# Editing a minibinder against ribosome-binding factor A

A tyrosine on a helix near the target's C-terminus stands out in this site, offering both a ring to pack against and a hydroxyl for hydrogen bonding. The target is ribosome-binding factor A from Alphaproteobacteria, and the binder is a three-helix protein of 71 residues. All structures and binding effects here are computed, with no experimental measurements behind them.

Target: MVMSSNVTKLKLLRELCRDAKKNKKPTLSQRQLRVGELIKKSLSDFLQKDAIHDPELQSISITITQVMLSPDLKKANAYIIPLGGDNTETIVSALNQHSRYIRGKIATSLSLKYIPTIYFREDDSFKYAAKIDTILNKISQELN

Starting binder: SAYAEKLQEGRNKFANFAIKYLSPKAVRKVLKEIEKELEKILKTGDIMMIEIFKETVEFLEDIIEELERNQ

Structure prediction before any mutation:
């Protein structure tokens, strides 16, 4: 069976990408990851209690999908998906307006020396993929 | 997660296209566009977006290295 050089290169690149993913070291430290999971759990528990009395947050189920720390552990991004709300921007803004209050409330349940400042952000995972695909497809369209 | 699979699908699709049709120089042009966007993203403080774009830079550098190795 004869394989073209392009097919052989493609197969090799797939193996290289698979191996890199398999052997990829985390870009975040283990402490960043561990603290992120602790904060994610505490935030999730807190938001389920409906402890914030804000009309923009009423009747909305908020999912914390991920919490990521800055390298210096002073900032945390909490990524959310609101369920039952139509205006994610408004919900994120409302959460950020209560960020100091939320941080103070979860601080009592966390065994951390320093509690990071919390910034809420929309988890818009397809926005990331779409942005990258647009740049990549630009080259493909120029050849056609 | 769903976005990780979508990103990997898009990267695999680009790798297939690049191997068939692109020179290292053409891929470097794409890399420069990604780096330009990363500069904007760094100003936002969006940790997830920063990491995703850094991974995309590494992916493109790997493709360029592979293309240069195989002439």
């Amino acid at each position: 069976m004869v394989m073209s050089s392009n097919v052989t290169k493609l197969k090799l690149l797939r193996e290289l990408c698979r191996d890199a993913k398999k052997n990829k070291k985390p870009t975040l430290s283990q402490r960043q990851l561990r603290v992120g999971e602790l904060i994610k759990k505490s935030l999730s528990d807190f938001l389920q209690k409906d402890a914030i009395h804000d009309p923009e947050l009423q009747s909305i189920s908020i999912t914390i999908t991920q919490v990521m720390l800055s390298p210096d552990l002073k900032k945390a991004n909490a990524y959310i998906i609101p369920l039952g709300g139509d205006n994610t921007e408004t919900i994120v803004s409302a959460l950020n307006q209560h960020s100091r209050y939320i941080r103070g409330k979860i601080a009592t349940s966390l065994s951390l020396k320093y509690i990071p400042t919390i910034y809420f952000r929309e988890d818009d995972s397809f926005k990331y993929a779409a942005k990258i695909d647009t740049i990549l497809n630009k080259i493909s369209q120029e050849l056609n | 997660s769903a976005y990780a699979e979508k990103l990997q699908e898009g990267r695999n699709k680009f790798a297939n296209f690049a191997i068939k049709y692109l020179s290292p120089k053409a891929v470097r042009k794409v890399l420069k566009e990604i780096e330009k966007e990363l500069e904007k993203i760094l100003k936002t403080g969006d940790i997830m977006m920063i990491e995703i774009f850094k991974e995309t830079v590494e992916f493109l550098e790997d493709i360029i290295e592979e293309l240069e190795r195989n002439q």

That tyrosine is Y128. Binder M49 and I52 initially rest against it, while D46, I47 and M48 meet the target's strands around Y79. Each mutant is compared with the reference, the best design so far, and edits always refer to the binder.

## L42E

L42E gives a large predicted gain and becomes the reference. Neither side chain at this helix 2 position keeps contact with the target. Nearby, target N77 trades a backbone hydrogen bond with binder I47 for one with G45, and binder M49 reaches target D124. The effect is presumably indirect, perhaps through how the following loop sits.

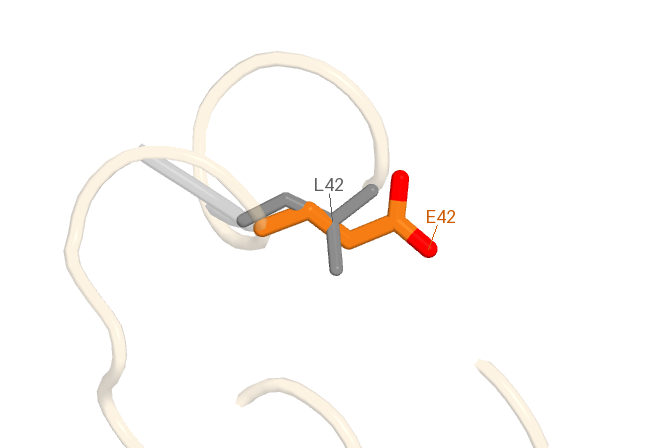
Close-up of L42E, with the old side chain gray and the new one orange; target residues, blue in other close-ups, are too distant to appear. The close-ups each come from a single predicted structure, whose polar contacts are dashed; some don't hold up in repeat predictions, and the text doesn't count them.

## K25Y/K29L

K25Y/K29L is predicted to bind worse and is dropped. Both edits replace helix 2 lysines with less polar residues, yet neither position engages the target before or after. Binder M49 leaves target D124, but the contacts offer little explanation.

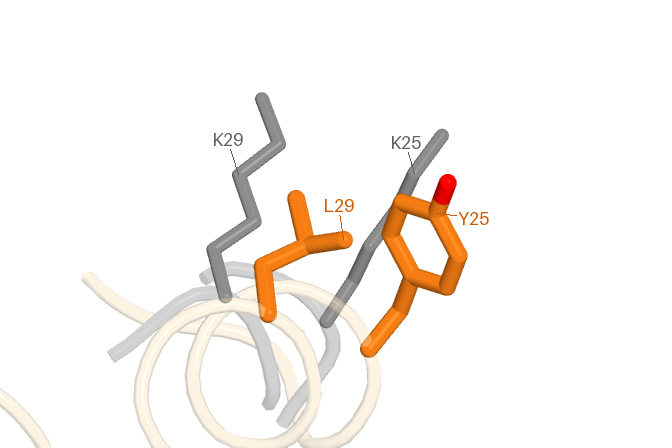
Close-up of K25Y/K29L, with no target residue near enough to draw.

## L22K/K29L

L22K/K29L is expected to enhance affinity, and both edits are kept. The binder shifts: loop residue 22 leaves target I139, and L29 takes over that hydrophobic contact. The binder's N-terminus picks up target T65 and Q66 while losing packing on S125, F126 and A129. The new K22 lies near target K9, an unfavorable pairing of charges. Since K29L also appears in the previous loss, its value may depend on this pose.

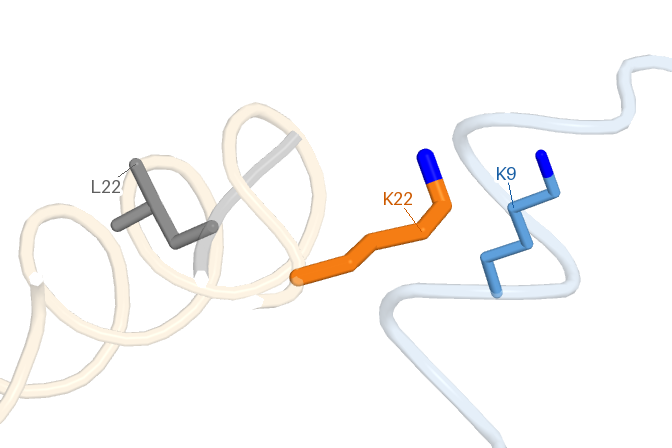
L22K near target K9, with the old binder laid onto the new pose.

## E37D/E66A

E37D/E66A leaves predicted binding about the same, so the reference stands. On helix 2, the shorter aspartate keeps the salt bridge to target K131 but loses the packing against it. On helix 3, alanine only grazes target L16, where glutamate packed. A new salt bridge from binder R69 to target D19 may compensate.

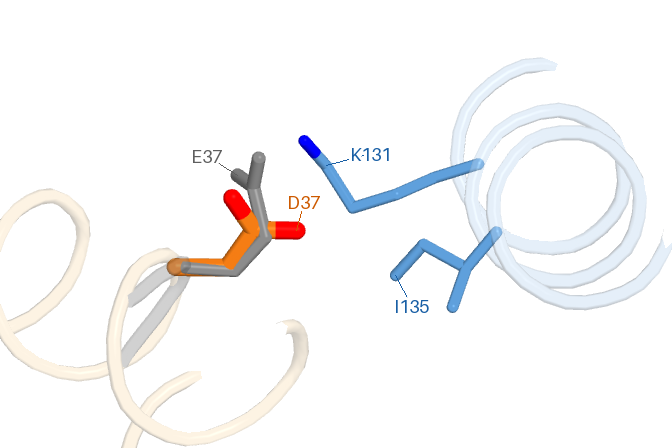
E37D with target K131 and I135.

## K6Y/I19K/E39D/T56N

K6Y/I19K/E39D/T56N brings a predicted gain, and all four edits enter the reference. On helix 1, Y6 replaces lysine's salt bridge to target D123 with a hydrogen bond, packs against D123, S125 and Y128, and adds backbone hydrogen bonds with the last two. From helix 3, N56 hydrogen-bonds to target Y128, which threonine only brushed.

K19 retains target L13 but gives up K9 and L10, and position 39 stays out of contact. The fuller engagement of Y128 is a plausible cause, though no edit is isolated.

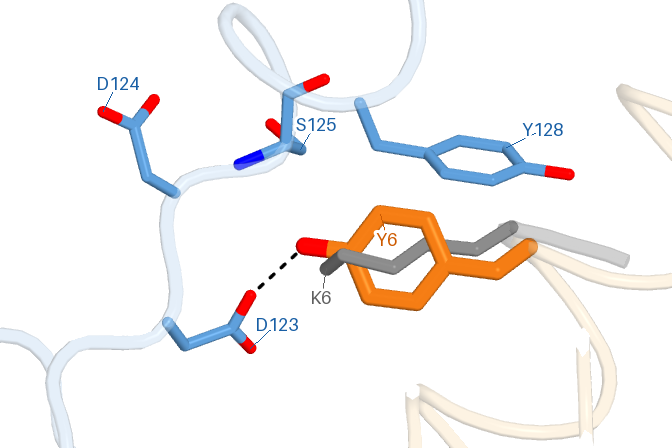
K6Y with target D123, D124, S125 and Y128.

## A15M

With A15M, expected affinity hardly moves, and the edit is not kept. The helix 1 alanine sits against target C17, whereas methionine finds no lasting partner. Binder K19 and F59 also lose target L13 and A20, suggesting that these contacts contribute little.

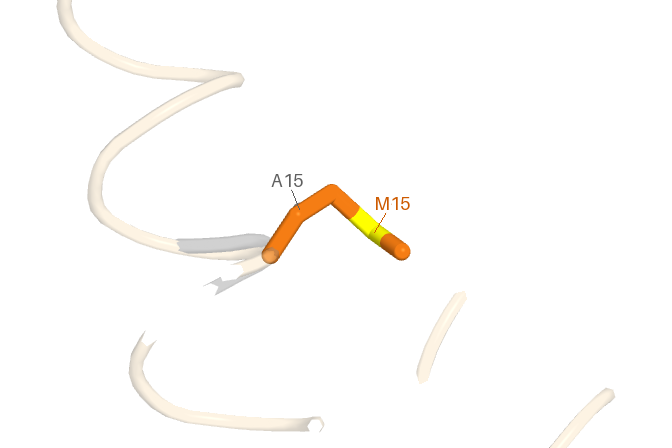
A15M, with the old binder laid onto the new pose and no target residue near enough to draw.

## A18F/E51V

A18F/E51V is predicted to bind about as well as the reference, which stays. On helix 1, phenylalanine skims target L13 just as alanine did. On helix 3, valine gives up glutamate's hydrogen bond to target T27 but packs against T27 and L28. That loop seems to accept either polar or nonpolar contact.

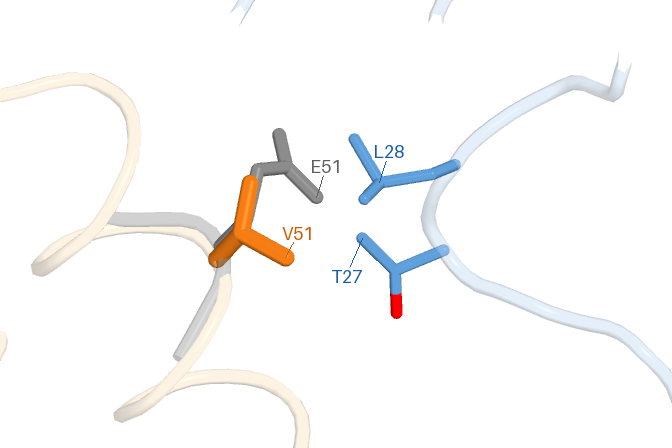
E51V with target T27 and L28.

## N70V

N70V makes no appreciable predicted difference and is set aside. At the end of helix 3, asparagine grazes target T8, K9 and L12, and valine grazes the last two. There is probably too little burial for hydrophobicity to pay.

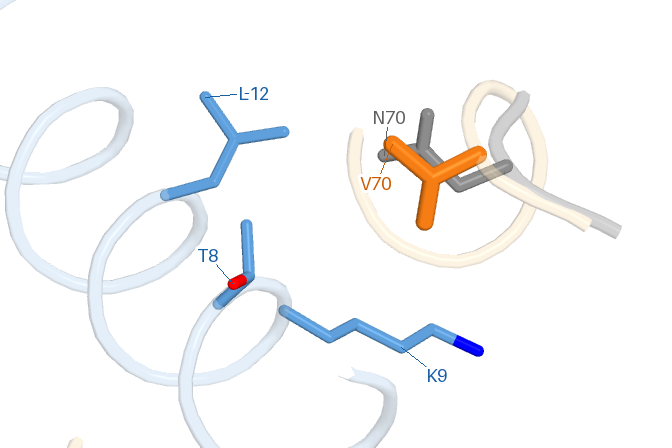
N70V with target T8, K9 and L12.

## R11M/Y21H/E37Q/D46F

R11M/Y21H/E37Q/D46F produces a large predicted loss and is discarded. In the loop before helix 3, F46 still touches target Y79 but loses aspartate's hydrogen bond to it and the packing on R121. Neutral Q37 forfeits the salt bridge to target K131.

On helix 1, M11 leaves target A20, while H21 preserves tyrosine's contacts with S140 and L143. The binder's N-terminus also loses contacts with target T65 and Q66. Removing two acids that face basic residues is a likely cost, but the blame cannot be divided.

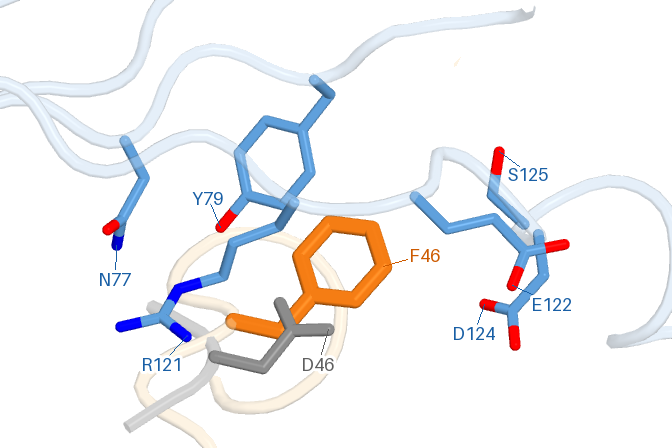
D46F with target Y79, R121 and their neighbors.

## A15L

For A15L the prediction is essentially unchanged, and alanine stays. Leucine keeps target C17 and adds L13, a reasonable hydrophobic match. With methionine also neutral, this position appears indifferent to extra bulk.

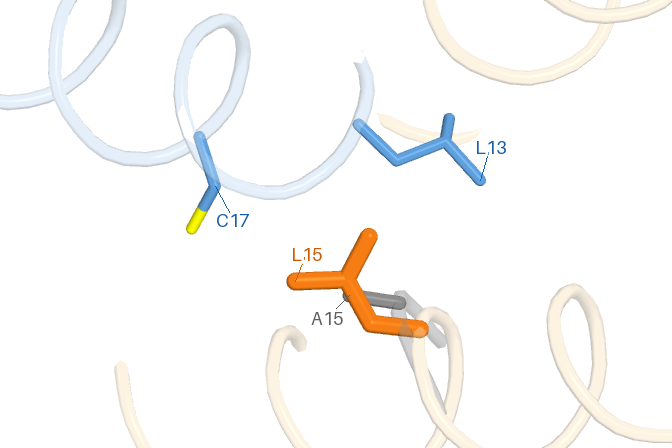
A15L with target L13 and C17.

## S1V/Y6W/E9M/I52V

S1V/Y6W/E9M/I52V yields neither a predicted gain nor a loss, and none is carried forward. W6 keeps the hydrogen bond to target D123 and spreads onto D124. On helix 1, M9 packs against target Y128 and A129, which glutamate only brushed. V52 still meets Y128 from helix 3, and V1 remains peripheral. Lost packing on target L13 and between binder F53 and target I132 may offset the additions.

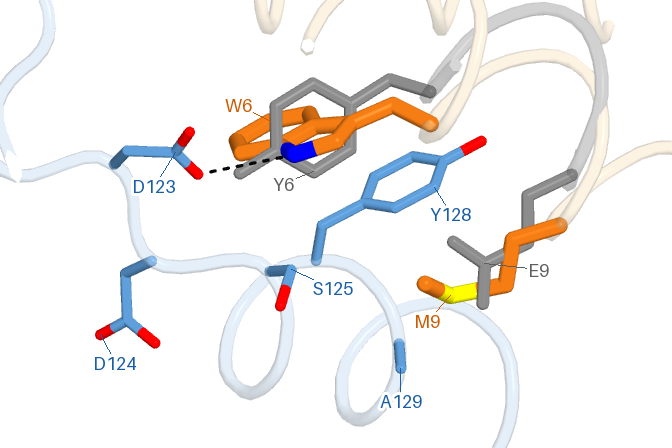
Y6W/E9M with target D123, D124, S125, Y128 and A129.

## I52T

I52T is expected to leave affinity much as it is, so isoleucine remains. Threonine packs against target Y128 just as isoleucine and valine do. A small branched side chain seems sufficient, even a partly polar one.

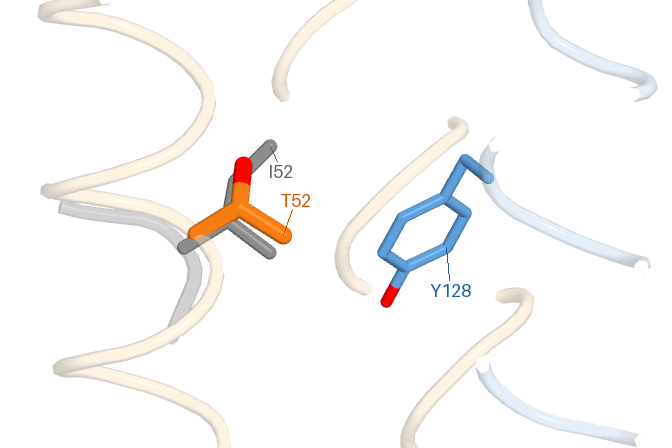
I52T with target Y128.

## Y6R/N56L

Predicted binding holds level with Y6R/N56L, and the reference is unchanged. Arginine forms a salt bridge with target D123 and lies along S125 and Y128. Leucine cannot make asparagine's hydrogen bond to Y128 and scarcely reaches it. Neither the ring at 6 nor that bond looks essential, although the edits could compensate for each other.

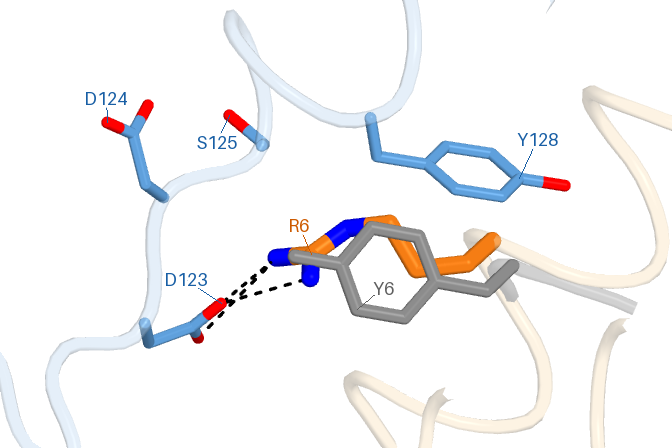
Y6R with target D123, D124, S125 and Y128.

## Y6W/K19R

Y6W/K19R matches the reference in predicted binding and is not adopted. Here tryptophan covers target D123, D124, S125 and Y128 without tyrosine's hydrogen bonds, suggesting that broad packing can substitute for them. R19 rests on target L13 as lysine did.

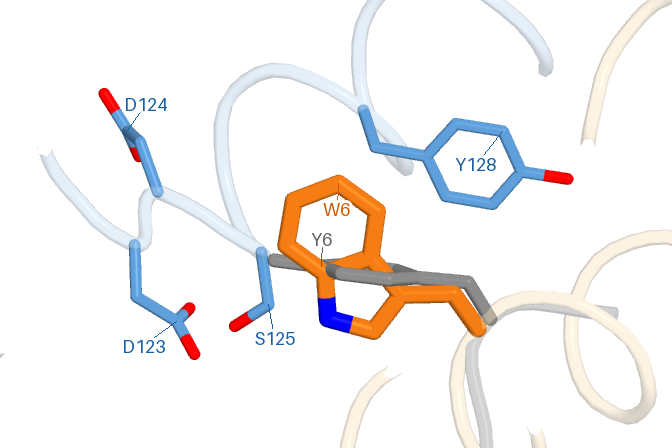
Y6W with target D123, D124, S125 and Y128.

## Y6L/G10A/K32R/D46N

Y6L/G10A/K32R/D46N is expected to reduce affinity sharply and is dropped. Leucine touches only target S125, abandoning D123 and Y128. N46 retains aspartate's contacts with target Y79 and R121 but lacks its charge. A10 on helix 1 grazes target I132 instead of Y128, and position 32 on helix 2 stays clear. Reduced reach at 6 and lost charge at 46 are both plausible causes.

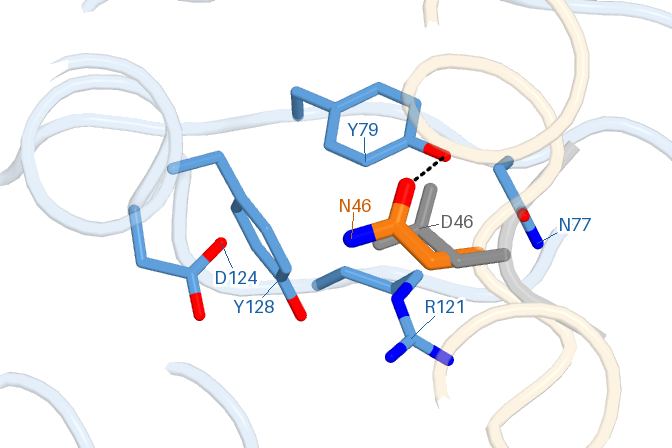
D46N with target N77, Y79, R121, D124 and Y128.

## R11K/F17L

R11K/F17L is about neutral for predicted affinity and is not retained. On helix 1, K11 loses arginine's contact with target A20, and L17 keeps L136 but falls short of I139. Binder K13 gains packing on target L136, perhaps making up the difference.

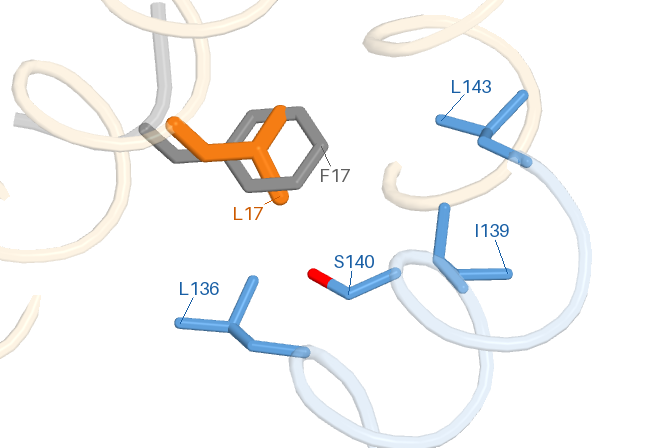
F17L with target L136, I139, S140 and L143.

## What the target wants

The best design carries K6Y/I19K/L22K/K29L/E39D/L42E/T56N and is predicted to bind far better than the start, with a confidently modelled interface.

Final binder: SAYAEYLQEGRNKFANFAKKYKSPKAVRLVLKEIEKELDKIEKTGDIMMIEIFKENVEFLEDIIEELERNQ

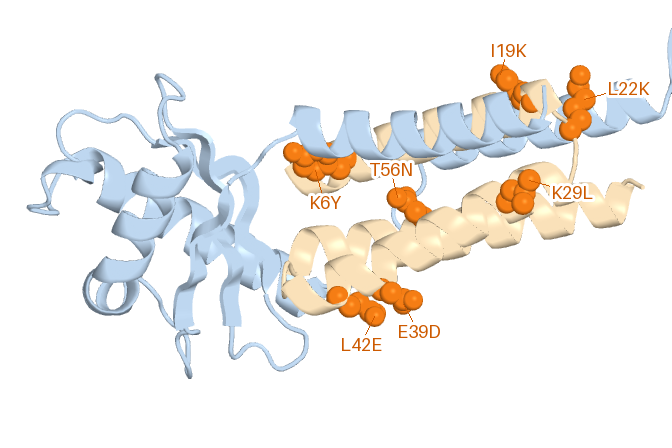
The final complex, with the target pale blue, the binder pale orange and the changed side chains as orange spheres.

The predictions favor a long or aromatic side chain at binder position 6, spanning target D123 to Y128. Tyrosine, tryptophan and arginine all serve in the combinations tried. Binder M49, I52 and F53 also pack against Y128, and position 52 tolerates smaller branched residues.

The target's hydrophobic stripe of I132, L136 and I139 is covered by binder F14, F17, L29, V30 and F53. Along its edge, binder E33 and E37 pair with target K138 and K131. On the strands, binder D46 meets target Y79 and R121, while I47 and M48, never edited, add packing and backbone hydrogen bonds.

The predictions also favor glutamate over leucine at binder position 42, despite its lack of direct contact. They argue for caution over neutralizing 37 or 46, or placing leucine at 6, though each accompanies large predicted losses only alongside other edits. Extra hydrophobicity at 15, 18 or 70, facing the target's N-terminal helix, brings no predicted benefit.